The target is a CBS domain-containing protein from Methylococcales: MLTKIKVSDYMSTTLVTFTESTNIFEAIKTMVKARITSAPVLNETGQIVGIFSERDCMNIAIDATYNQVMGGSVGEYMSSKVVSIKAESSILEVANRFNSSNIRSFPVYDDDGFVGMISRTDVLRAIAAF

The starting binder is an antibody Fv: VH: QVQLVQSGAEVKKPGASVKVSCKASGYTGILNYFHWVRQAPGQGLEWMGTISLNSGRTNYAQKFQGRVSMTRDTSTSTVYMELSSLRYEDTAVYYCARPYVEELPGGTYIYIGLTMYWGQGTLVTVSS VL: QSVLTQPASVSGSPGQSITISCTGTSSDFRGYRYVSWYQQHPGKAPKLMIYEVSKRASGVSSRFSGSKSGNTASLTISGLQAEDEADYYCFSLATYKTMVFGGGTKLTVL

Modelled complex:
Amino acid sequence: MLTKIKVSDYMSTTLVTFTESTNIFEAIKTMVKARITSAPVLNETGQIVGIFSERDCMNIAIDATYNQVMGGSVGEYMSSKVVSIKAESSILEVANRFNSSNIRSFPVYDDDGFVGMISRTDVLRAIAAF
Amino acid sequence: QVQLVQSGAEVKKPGASVKVSCKASGYTGILNYFHWVRQAPGQGLEWMGTISLNSGRTNYAQKFQGRVSMTRDTSTSTVYMELSSLRYEDTAVYYCARPYVEELPGGTYIYIGLTMYWGQGTLVTVSS
Amino acid sequence: QSVLTQPASVSGSPGQSITISCTGTSSDFRGYRYVSWYQQHPGKAPKLMIYEVSKRASGVSSRFSGSKSGNTASLTISGLQAEDEADYYCFSLATYKTMVFGGGTKLTVL
């Protein structure tokens, strides 16, 4: 049953994170090399303050074409609205969250804080293995 | 880069207890939990349990339930493993391990929660 | 608490390919990506070779590859070399905060 499969069973615990001051071109390079669609942005105390995404990378590429962006920080381009999922949530619950939004990945947390990332592809893997 | 430094080797008698420490130094970040793993001479690796440095929550392997106690000191970034009612077969090297974190230039961090920094190991010998 | 099943030993000649199997229950492999392989030379701490089933750790030769099918994970070493002689352990997080190890496989290079 999808209701018995946990987000933590399929989430990634190999994580890339940025800070608000991370250079945008280094962040893009890292995301391309790591083949990830989004990464959490952390403050100095380890709290998630934003998400830097594939869409942000596209916006930067557009800006670079028209405005010759020479520098810039992840904090300037990131989404500051963070929607996350509990590690103990079911795959069905997260499937519903994906279905009702344009979000492609959610940060996953438990009582100890941020522990992983869950993507639409991870949910599809769970469904395919069911 | 995180380094894990464990306390020194110990010799104990059967029935005694041993307490091994593991101090983390450097950036700790997220995924701040530690495993204890032991290896008896000529044997494989055996997981004993996990402790969160942040919350102090523990999860013990069933084999060690009742004999193992894991604690932490957040002010020194140190975790402890205490094994009681020692037997001859508890002679082993005891390792602490935690999820890997790598700091890249420009404030990028890579966490690999399935792989570990390992402490240098602590030999505990149980003999009469 | 289960132990993943590995062969006790495998051997090969320089230049050959060898594969080490690691079998558990569906409970042992509950996390889809939670398979790693460690190499251990005598007297040293384990060294990560493969994580997330098939990803090579930094600095690990492309001769090392990993895969998983059902409840069996596999480590393949191609172009076998003398320095590959070591103990190899598979490892799984049965949950994202618990570990289960294989019993280890001694690789001998003849």

The site centres on a target strand running from Thr14 to Thr19, which pairs with heavy CDR-H3 through backbone hydrogen bonds. Target Leu42, Phe114 and Val115 offer a hydrophobic surface to CDR-H1, while an acidic loop, Asp110 to Asp112, meets CDR-H2 and CDR-L3. CDR-L1 lies along target Ser8 to Ser12 and reaches the helical residues Asp122 and Arg125.

Binder residues are labelled heavy or light and numbered sequentially along each chain; unlabelled residues belong to the target. Each trial is compared with the template, the best design so far, and mutations carry forward only where stated. All structures and effects on binding come from computation, not from experiment.

## Trial 1: heavy 52 and 111

Together, heavy p.Ser52Tyr and heavy p.Tyr111Phe are predicted to strengthen binding. In CDR-H2, the new tyrosine rests against Asp112, which serine only grazes. In CDR-H3, phenylalanine keeps the backbone bond to Leu15 and the contact with Thr17, but shifts its packing from Leu15 to Leu42. Heavy Ile30 and heavy Leu31 now cover Leu15. Fuller packing may explain the gain, though neither mutation can be credited alone. Both enter the template.

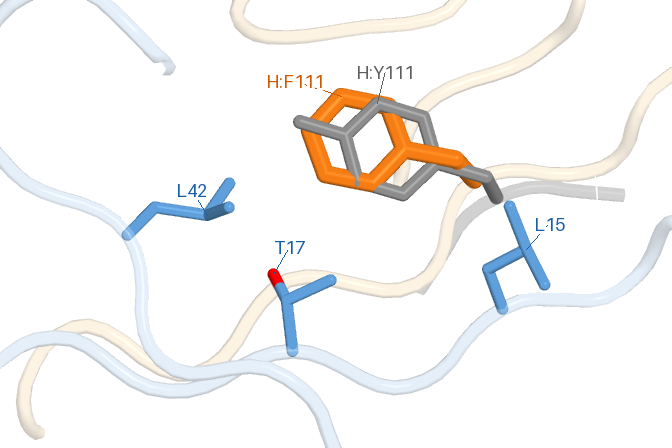
Heavy p.Tyr111Phe beside Leu15, Thr17 and Leu42, with the old side chain gray, the new one orange and target residues blue. Each close-up shows one of several predicted models, with close polar atoms joined by dashes; the description keeps to bonds found in a majority of the models.

## Trial 2: light 33

Light p.Arg33Glu brings a large predicted loss. This CDR-L1 arginine forms a salt bridge with Asp122, hydrogen-bonds to the Tyr10 backbone and lies against Ser12. Glutamate gives up all of these and merely brushes Arg125, while neighbouring loop residues lose packing. Removing the like-charge pairing with Arg125 apparently cannot repay that cost.

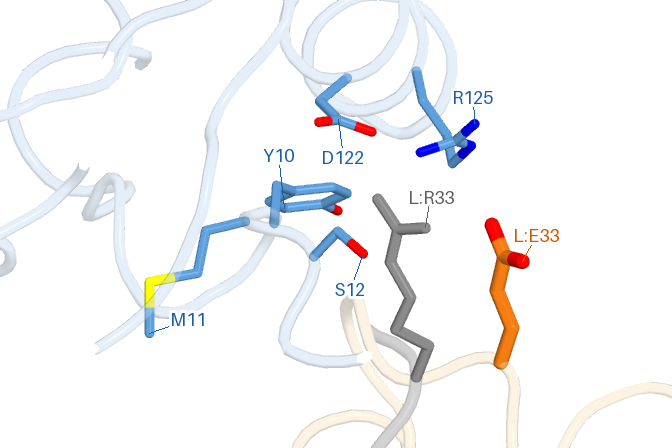
Light p.Arg33Glu with target Tyr10, Ser12, Asp122 and Arg125.

## Trial 3: light 34

The mutation light p.Tyr34Val is predicted to weaken binding. From CDR-L1, the tyrosine contacts Ser8 and Thr13 and makes a hydrogen bond to the Ser8 backbone. Valine, shorter and without a hydroxyl, has no lasting contact with the target, suggesting that reach matters here.

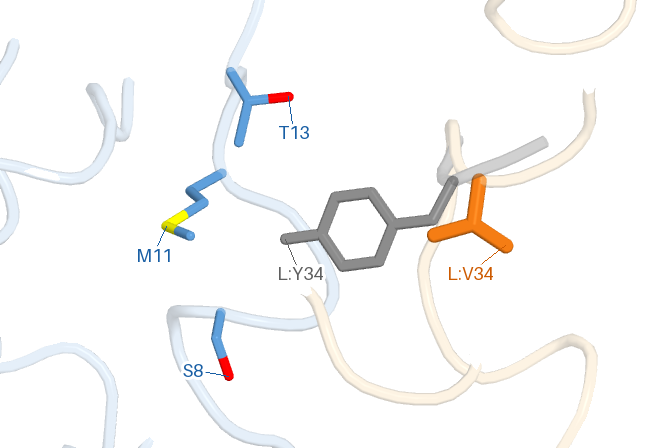
Light p.Tyr34Val near target Ser8, Met11 and Thr13.

## Trial 4: heavy 52

Heavy p.Tyr52Arg is predicted to impair binding. Arginine looks well suited to the acidic loop: it still lies against Asp112, and adds a bond to that residue's backbone and a salt bridge with Asp110. Elsewhere, heavy Phe111 replaces heavy Ile30 against Leu15. These contacts do not explain the loss, although stripping water from a flexible, charged side chain can cost more than its new bonds return.

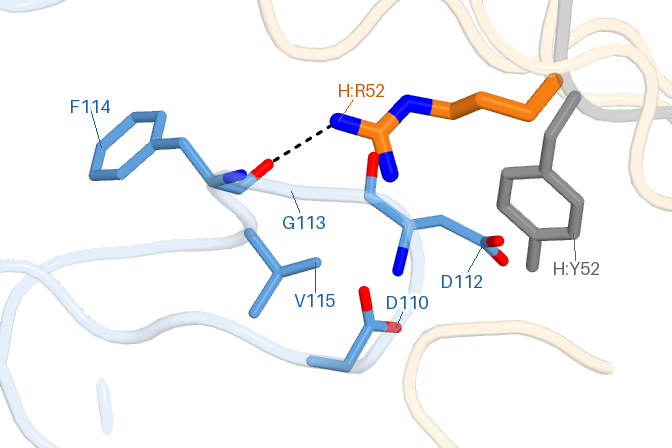
Heavy p.Tyr52Arg beside target Asp110, Asp112 and Val115.

## Trial 5: light 33

With light p.Arg33Gly, the predicted loss is large. Glycine has no side chain to replace the arginine's interactions with Tyr10, Ser12 and Asp122, and it may also loosen the loop. The complex cannot be modelled reliably, so this explanation rests on the template's contacts alone.

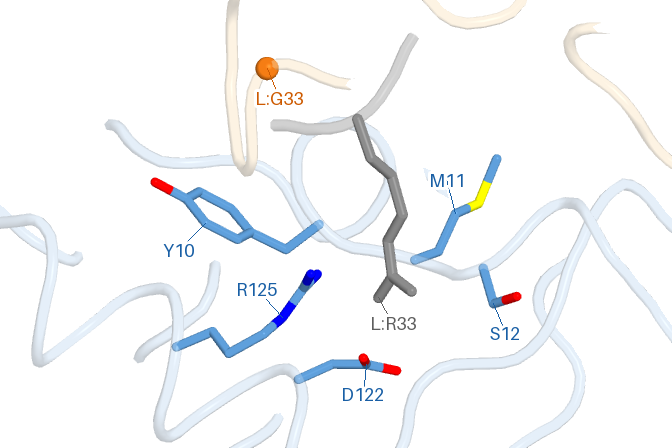
The site of light p.Arg33Gly, with target Tyr10, Ser12 and Asp122.

## Trial 6: heavy 29

Heavy p.Gly29Ile is predicted to diminish binding. The CDR-H1 glycine skims Gly46, and isoleucine makes similarly faint contact with Asn43 and Glu44. Meanwhile heavy Ile30 loses Leu15, and heavy Leu31 loses both Leu15 and Val115. A branched side chain may disturb the loop shape that presents these hydrophobic neighbours.

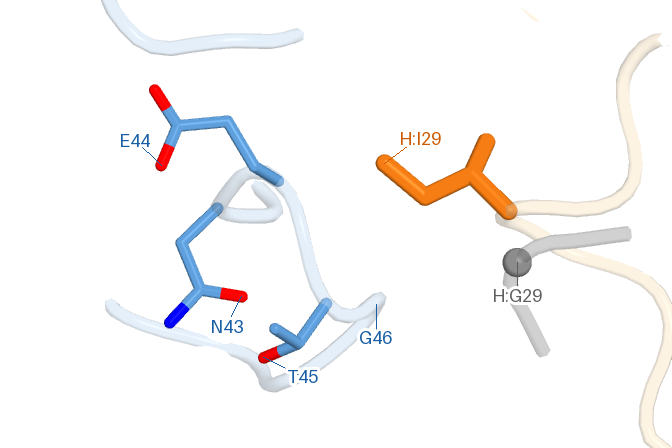
Heavy p.Gly29Ile next to target Asn43 through Gly46.

## Trial 7: heavy 108

Heavy p.Thr108Asp is predicted to weaken binding greatly. Like threonine, the aspartate in CDR-H3 sits against Phe18. It adds packing and a hydrogen bond with Thr22, but the backbone of heavy Gly106 loses its own bond to that residue. The likely penalty is a partly buried charge beside an aromatic ring, with one hydrogen bond simply traded for another.

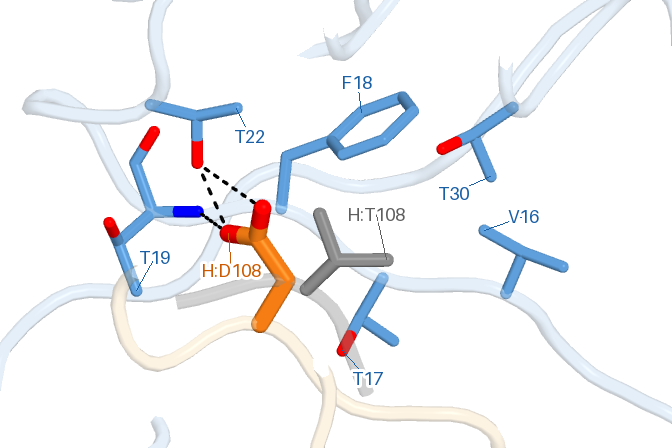
Heavy p.Thr108Asp among target Phe18, Thr22 and Thr30.

## Trial 8: light 52

Light p.Glu52Gln gives a large predicted loss. The CDR-L2 glutamate hydrogen-bonds to both the backbone and the side chain of Thr14. Glutamine is similar in size, but lacks the charge and replaces an acceptor oxygen with a donor group. That could break the paired interaction, though no trustworthy model of the complex is available to show it.

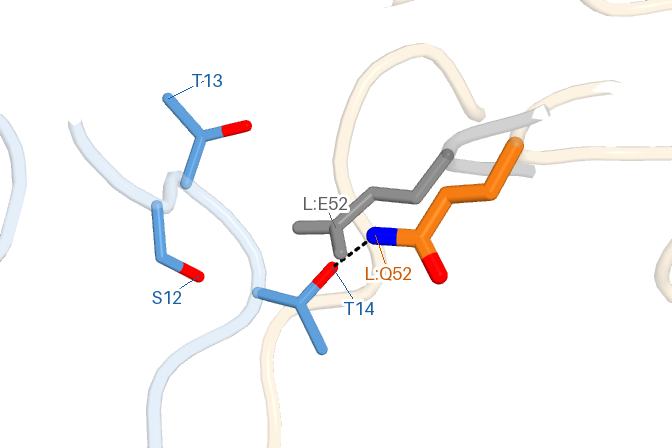
The site of light p.Glu52Gln, with target Ser12, Thr13 and Thr14.

## Trial 9: light 51

The framework mutation light p.Tyr51Thr is predicted to impair binding. Tyrosine only just reaches Thr14, and threonine makes no persistent contact. So small a change leaves the result largely unexplained; the ring may help support the adjacent light Glu52.

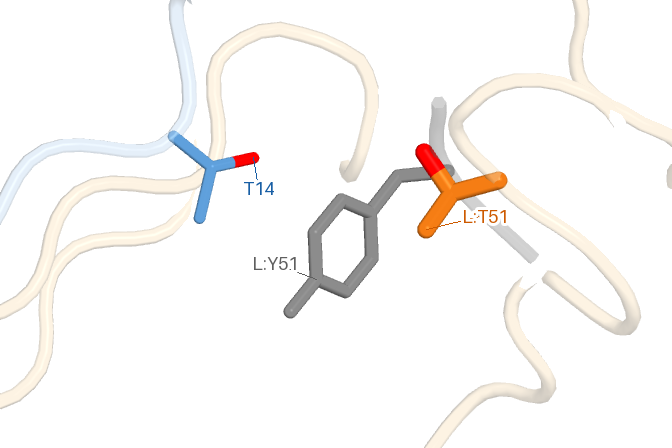
Light p.Tyr51Thr near target Thr14.

## Trial 10: heavy 52 and 110

Combining heavy p.Tyr52Arg with heavy p.Ile110Lys produces a predicted loss. Arginine keeps the contact with Asp112, this time without a salt bridge. The CDR-H3 lysine, like isoleucine, only grazes Thr14 to Val16. Heavy Ile30 and heavy Leu31 leave Leu15, and heavy Gly106 loses its bond to Thr22. Since the arginine is unfavourable alone, the lysine's contribution is uncertain.

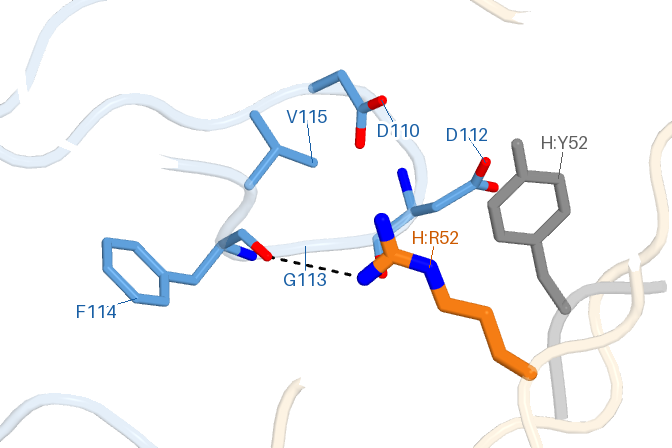
Heavy p.Tyr52Arg with target Asp110, Asp112 and Phe114.

## Trial 11: heavy 108

Heavy p.Thr108Ile is predicted to improve binding. Isoleucine retains the contact with Phe18 and extends to Thr22 and the helical residues Glu26 and Thr30. It is branched like threonine, but larger and wholly nonpolar. Read alongside the aspartate result, this suggests a niche that rewards hydrophobic filling. The mutation joins the template.

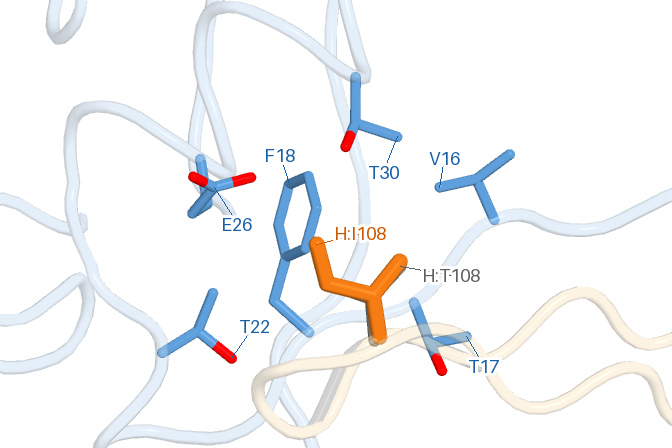
Heavy p.Thr108Ile among target Phe18, Thr22, Glu26 and Thr30.

## Trial 12: heavy 111 and light 30

The pair heavy p.Phe111Gln and light p.Arg30Lys is predicted to diminish binding. Glutamine preserves the backbone bond to Leu15, but exchanges packing against Thr17 and Leu42 for a hydrogen bond to Thr17. In CDR-L1, lysine still touches Asp9 without reproducing the arginine's salt bridge. Either change could be responsible, and new CDR-H1 contacts with Ile48 and Phe114 do not appear to compensate.

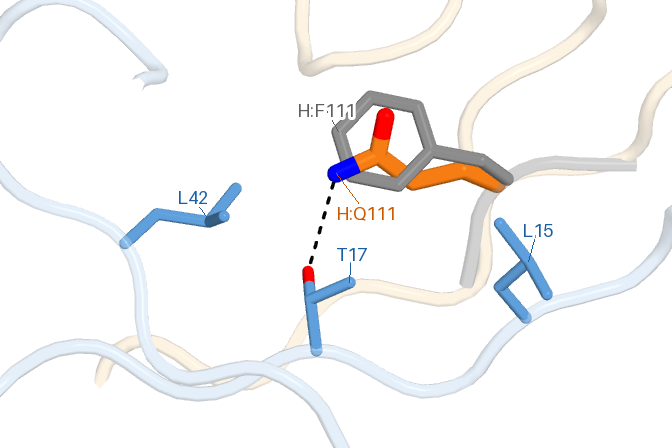
Heavy p.Phe111Gln beside target Leu15, Thr17 and Leu42.

## Trial 13: light 52

Light p.Glu52Leu is predicted to impair binding severely. Leucine's side chain cannot accept the hydrogen bonds that glutamate receives from Thr14, and it hardly meets that residue. With both a neutral polar and a hydrophobic replacement faring badly, the carboxylate itself seems important.

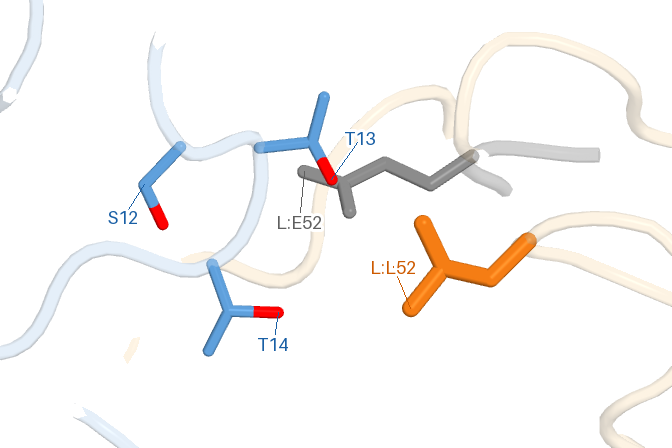
Light p.Glu52Leu near target Ser12, Thr13 and Thr14.

## Trial 14: heavy 109

Heavy p.Tyr109His leaves predicted binding essentially unchanged. This CDR-H3 position pairs with Thr17 backbone to backbone, which histidine does too, so the type of ring probably matters little. Heavy Gly107 loses its bond to Thr19 and CDR-H1 loses contact with Leu15, without evident cost. The template keeps tyrosine.

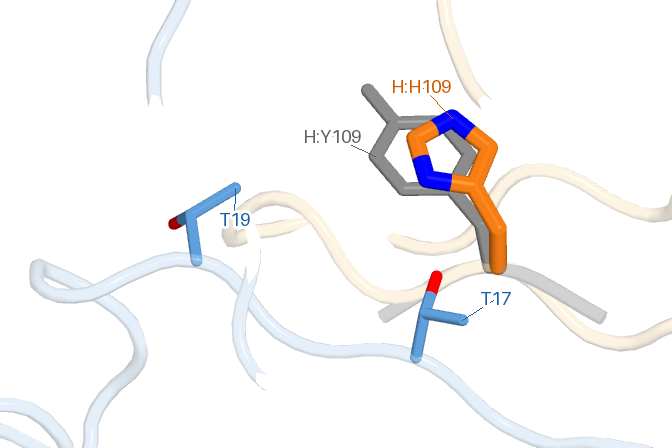
Heavy p.Tyr109His alongside target Thr17 and Thr19.

## Trial 15: heavy 57

The charge reversal heavy p.Arg57Asp is predicted to be roughly neutral. In the template, this CDR-H2 arginine forms salt bridges with Asp111 and Asp112. Aspartate loses them and places its own negative charge against Asp112. The contacts do not account for this tolerance, though water may screen the charges. Arginine stays in the template.

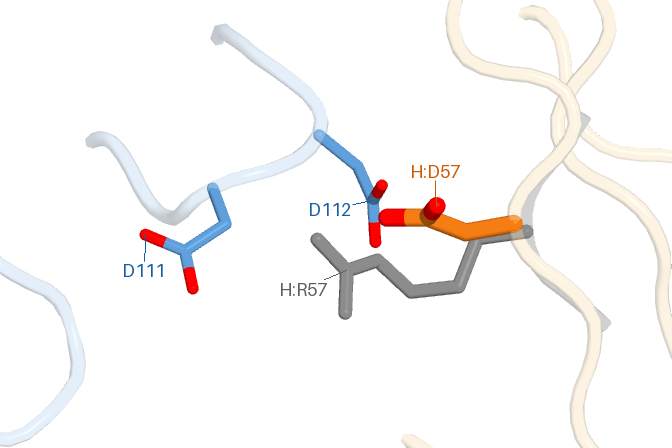
Heavy p.Arg57Asp facing target Asp111 and Asp112.

## Trial 16: heavy 112

Heavy p.Ile112His results in a predicted loss. Both side chains make only marginal contact with Thr13 and Thr14, so the interface offers no clear cause. Isoleucine may help hold CDR-H3 in shape between heavy Phe111 and heavy Gly113, which both bond to the target backbone.

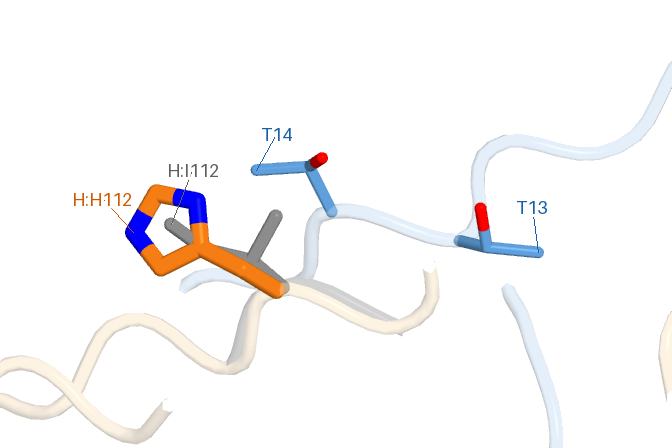
Heavy p.Ile112His near target Thr13 and Thr14.

## Trial 17: light 31

Light p.Gly31Asn is predicted to boost binding. Where glycine scarcely reaches Asp9, asparagine rests against it and hydrogen-bonds to the backbones of Ser8, Asp9 and Met11. Nearby in CDR-L1, light Tyr32 gains a bond to Arg125 and light Arg33 to Ser12, while light Tyr34 loses its bond to Ser8. An amide, able to both donate and accept, seems well matched to this stretch of backbone. The template takes up the mutation.

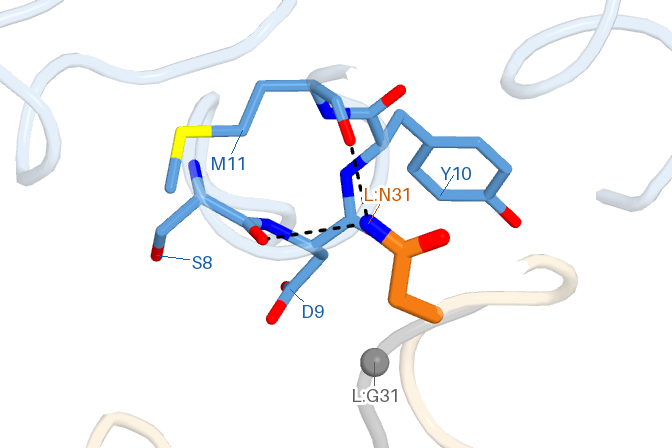
Light p.Gly31Asn alongside target Ser8 through Met11.

## The resulting design

The best design carries heavy p.Ser52Tyr, heavy p.Thr108Ile, heavy p.Tyr111Phe and light p.Gly31Asn, for a large predicted gain over the start.

Its sequence is: VH: QVQLVQSGAEVKKPGASVKVSCKASGYTGILNYFHWVRQAPGQGLEWMGTIYLNSGRTNYAQKFQGRVSMTRDTSTSTVYMELSSLRYEDTAVYYCARPYVEELPGGIYIFIGLTMYWGQGTLVTVSS VL: QSVLTQPASVSGSPGQSITISCTGTSSDFRNYRYVSWYQQHPGKAPKLMIYEVSKRASGVSSRFSGSKSGNTASLTISGLQAEDEADYYCFSLATYKTMVFGGGTKLTVL

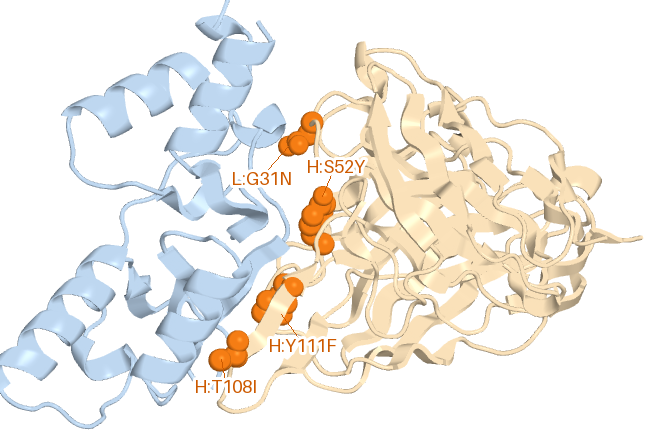
The whole final complex, with the target pale blue, the binder pale orange and side chains that differ from the start as orange spheres.

The predictions favour a binder that pairs CDR-H3 with the target backbone from Thr13 to Thr19 and surrounds that pairing with nonpolar packing. Isoleucine suits heavy 108, beside Phe18, where aspartate should be avoided. Phenylalanine at heavy 111 and tyrosine at heavy 52 are favoured as a pair, with heavy Ile30 and heavy Leu31 covering the hydrophobic surface around Leu15.

On the light chain, the predictions favour specific polar groups: arginine at light 33 for Asp122, glutamate at light 52 for Thr14, and asparagine at light 31 for the backbone around Asp9. The first two are especially costly to replace. Tyrosine is preferred to the smaller residues tried at light 34 and light 51, and heavy Gly29 and heavy Ile112 are worth keeping despite their sparse contacts.

Heavy 57 and heavy 109 tolerate the replacements tried. The predictions give no support to adding positive charge merely because the target loop is acidic; they favour close packing and hydrogen bonds to the target's backbone.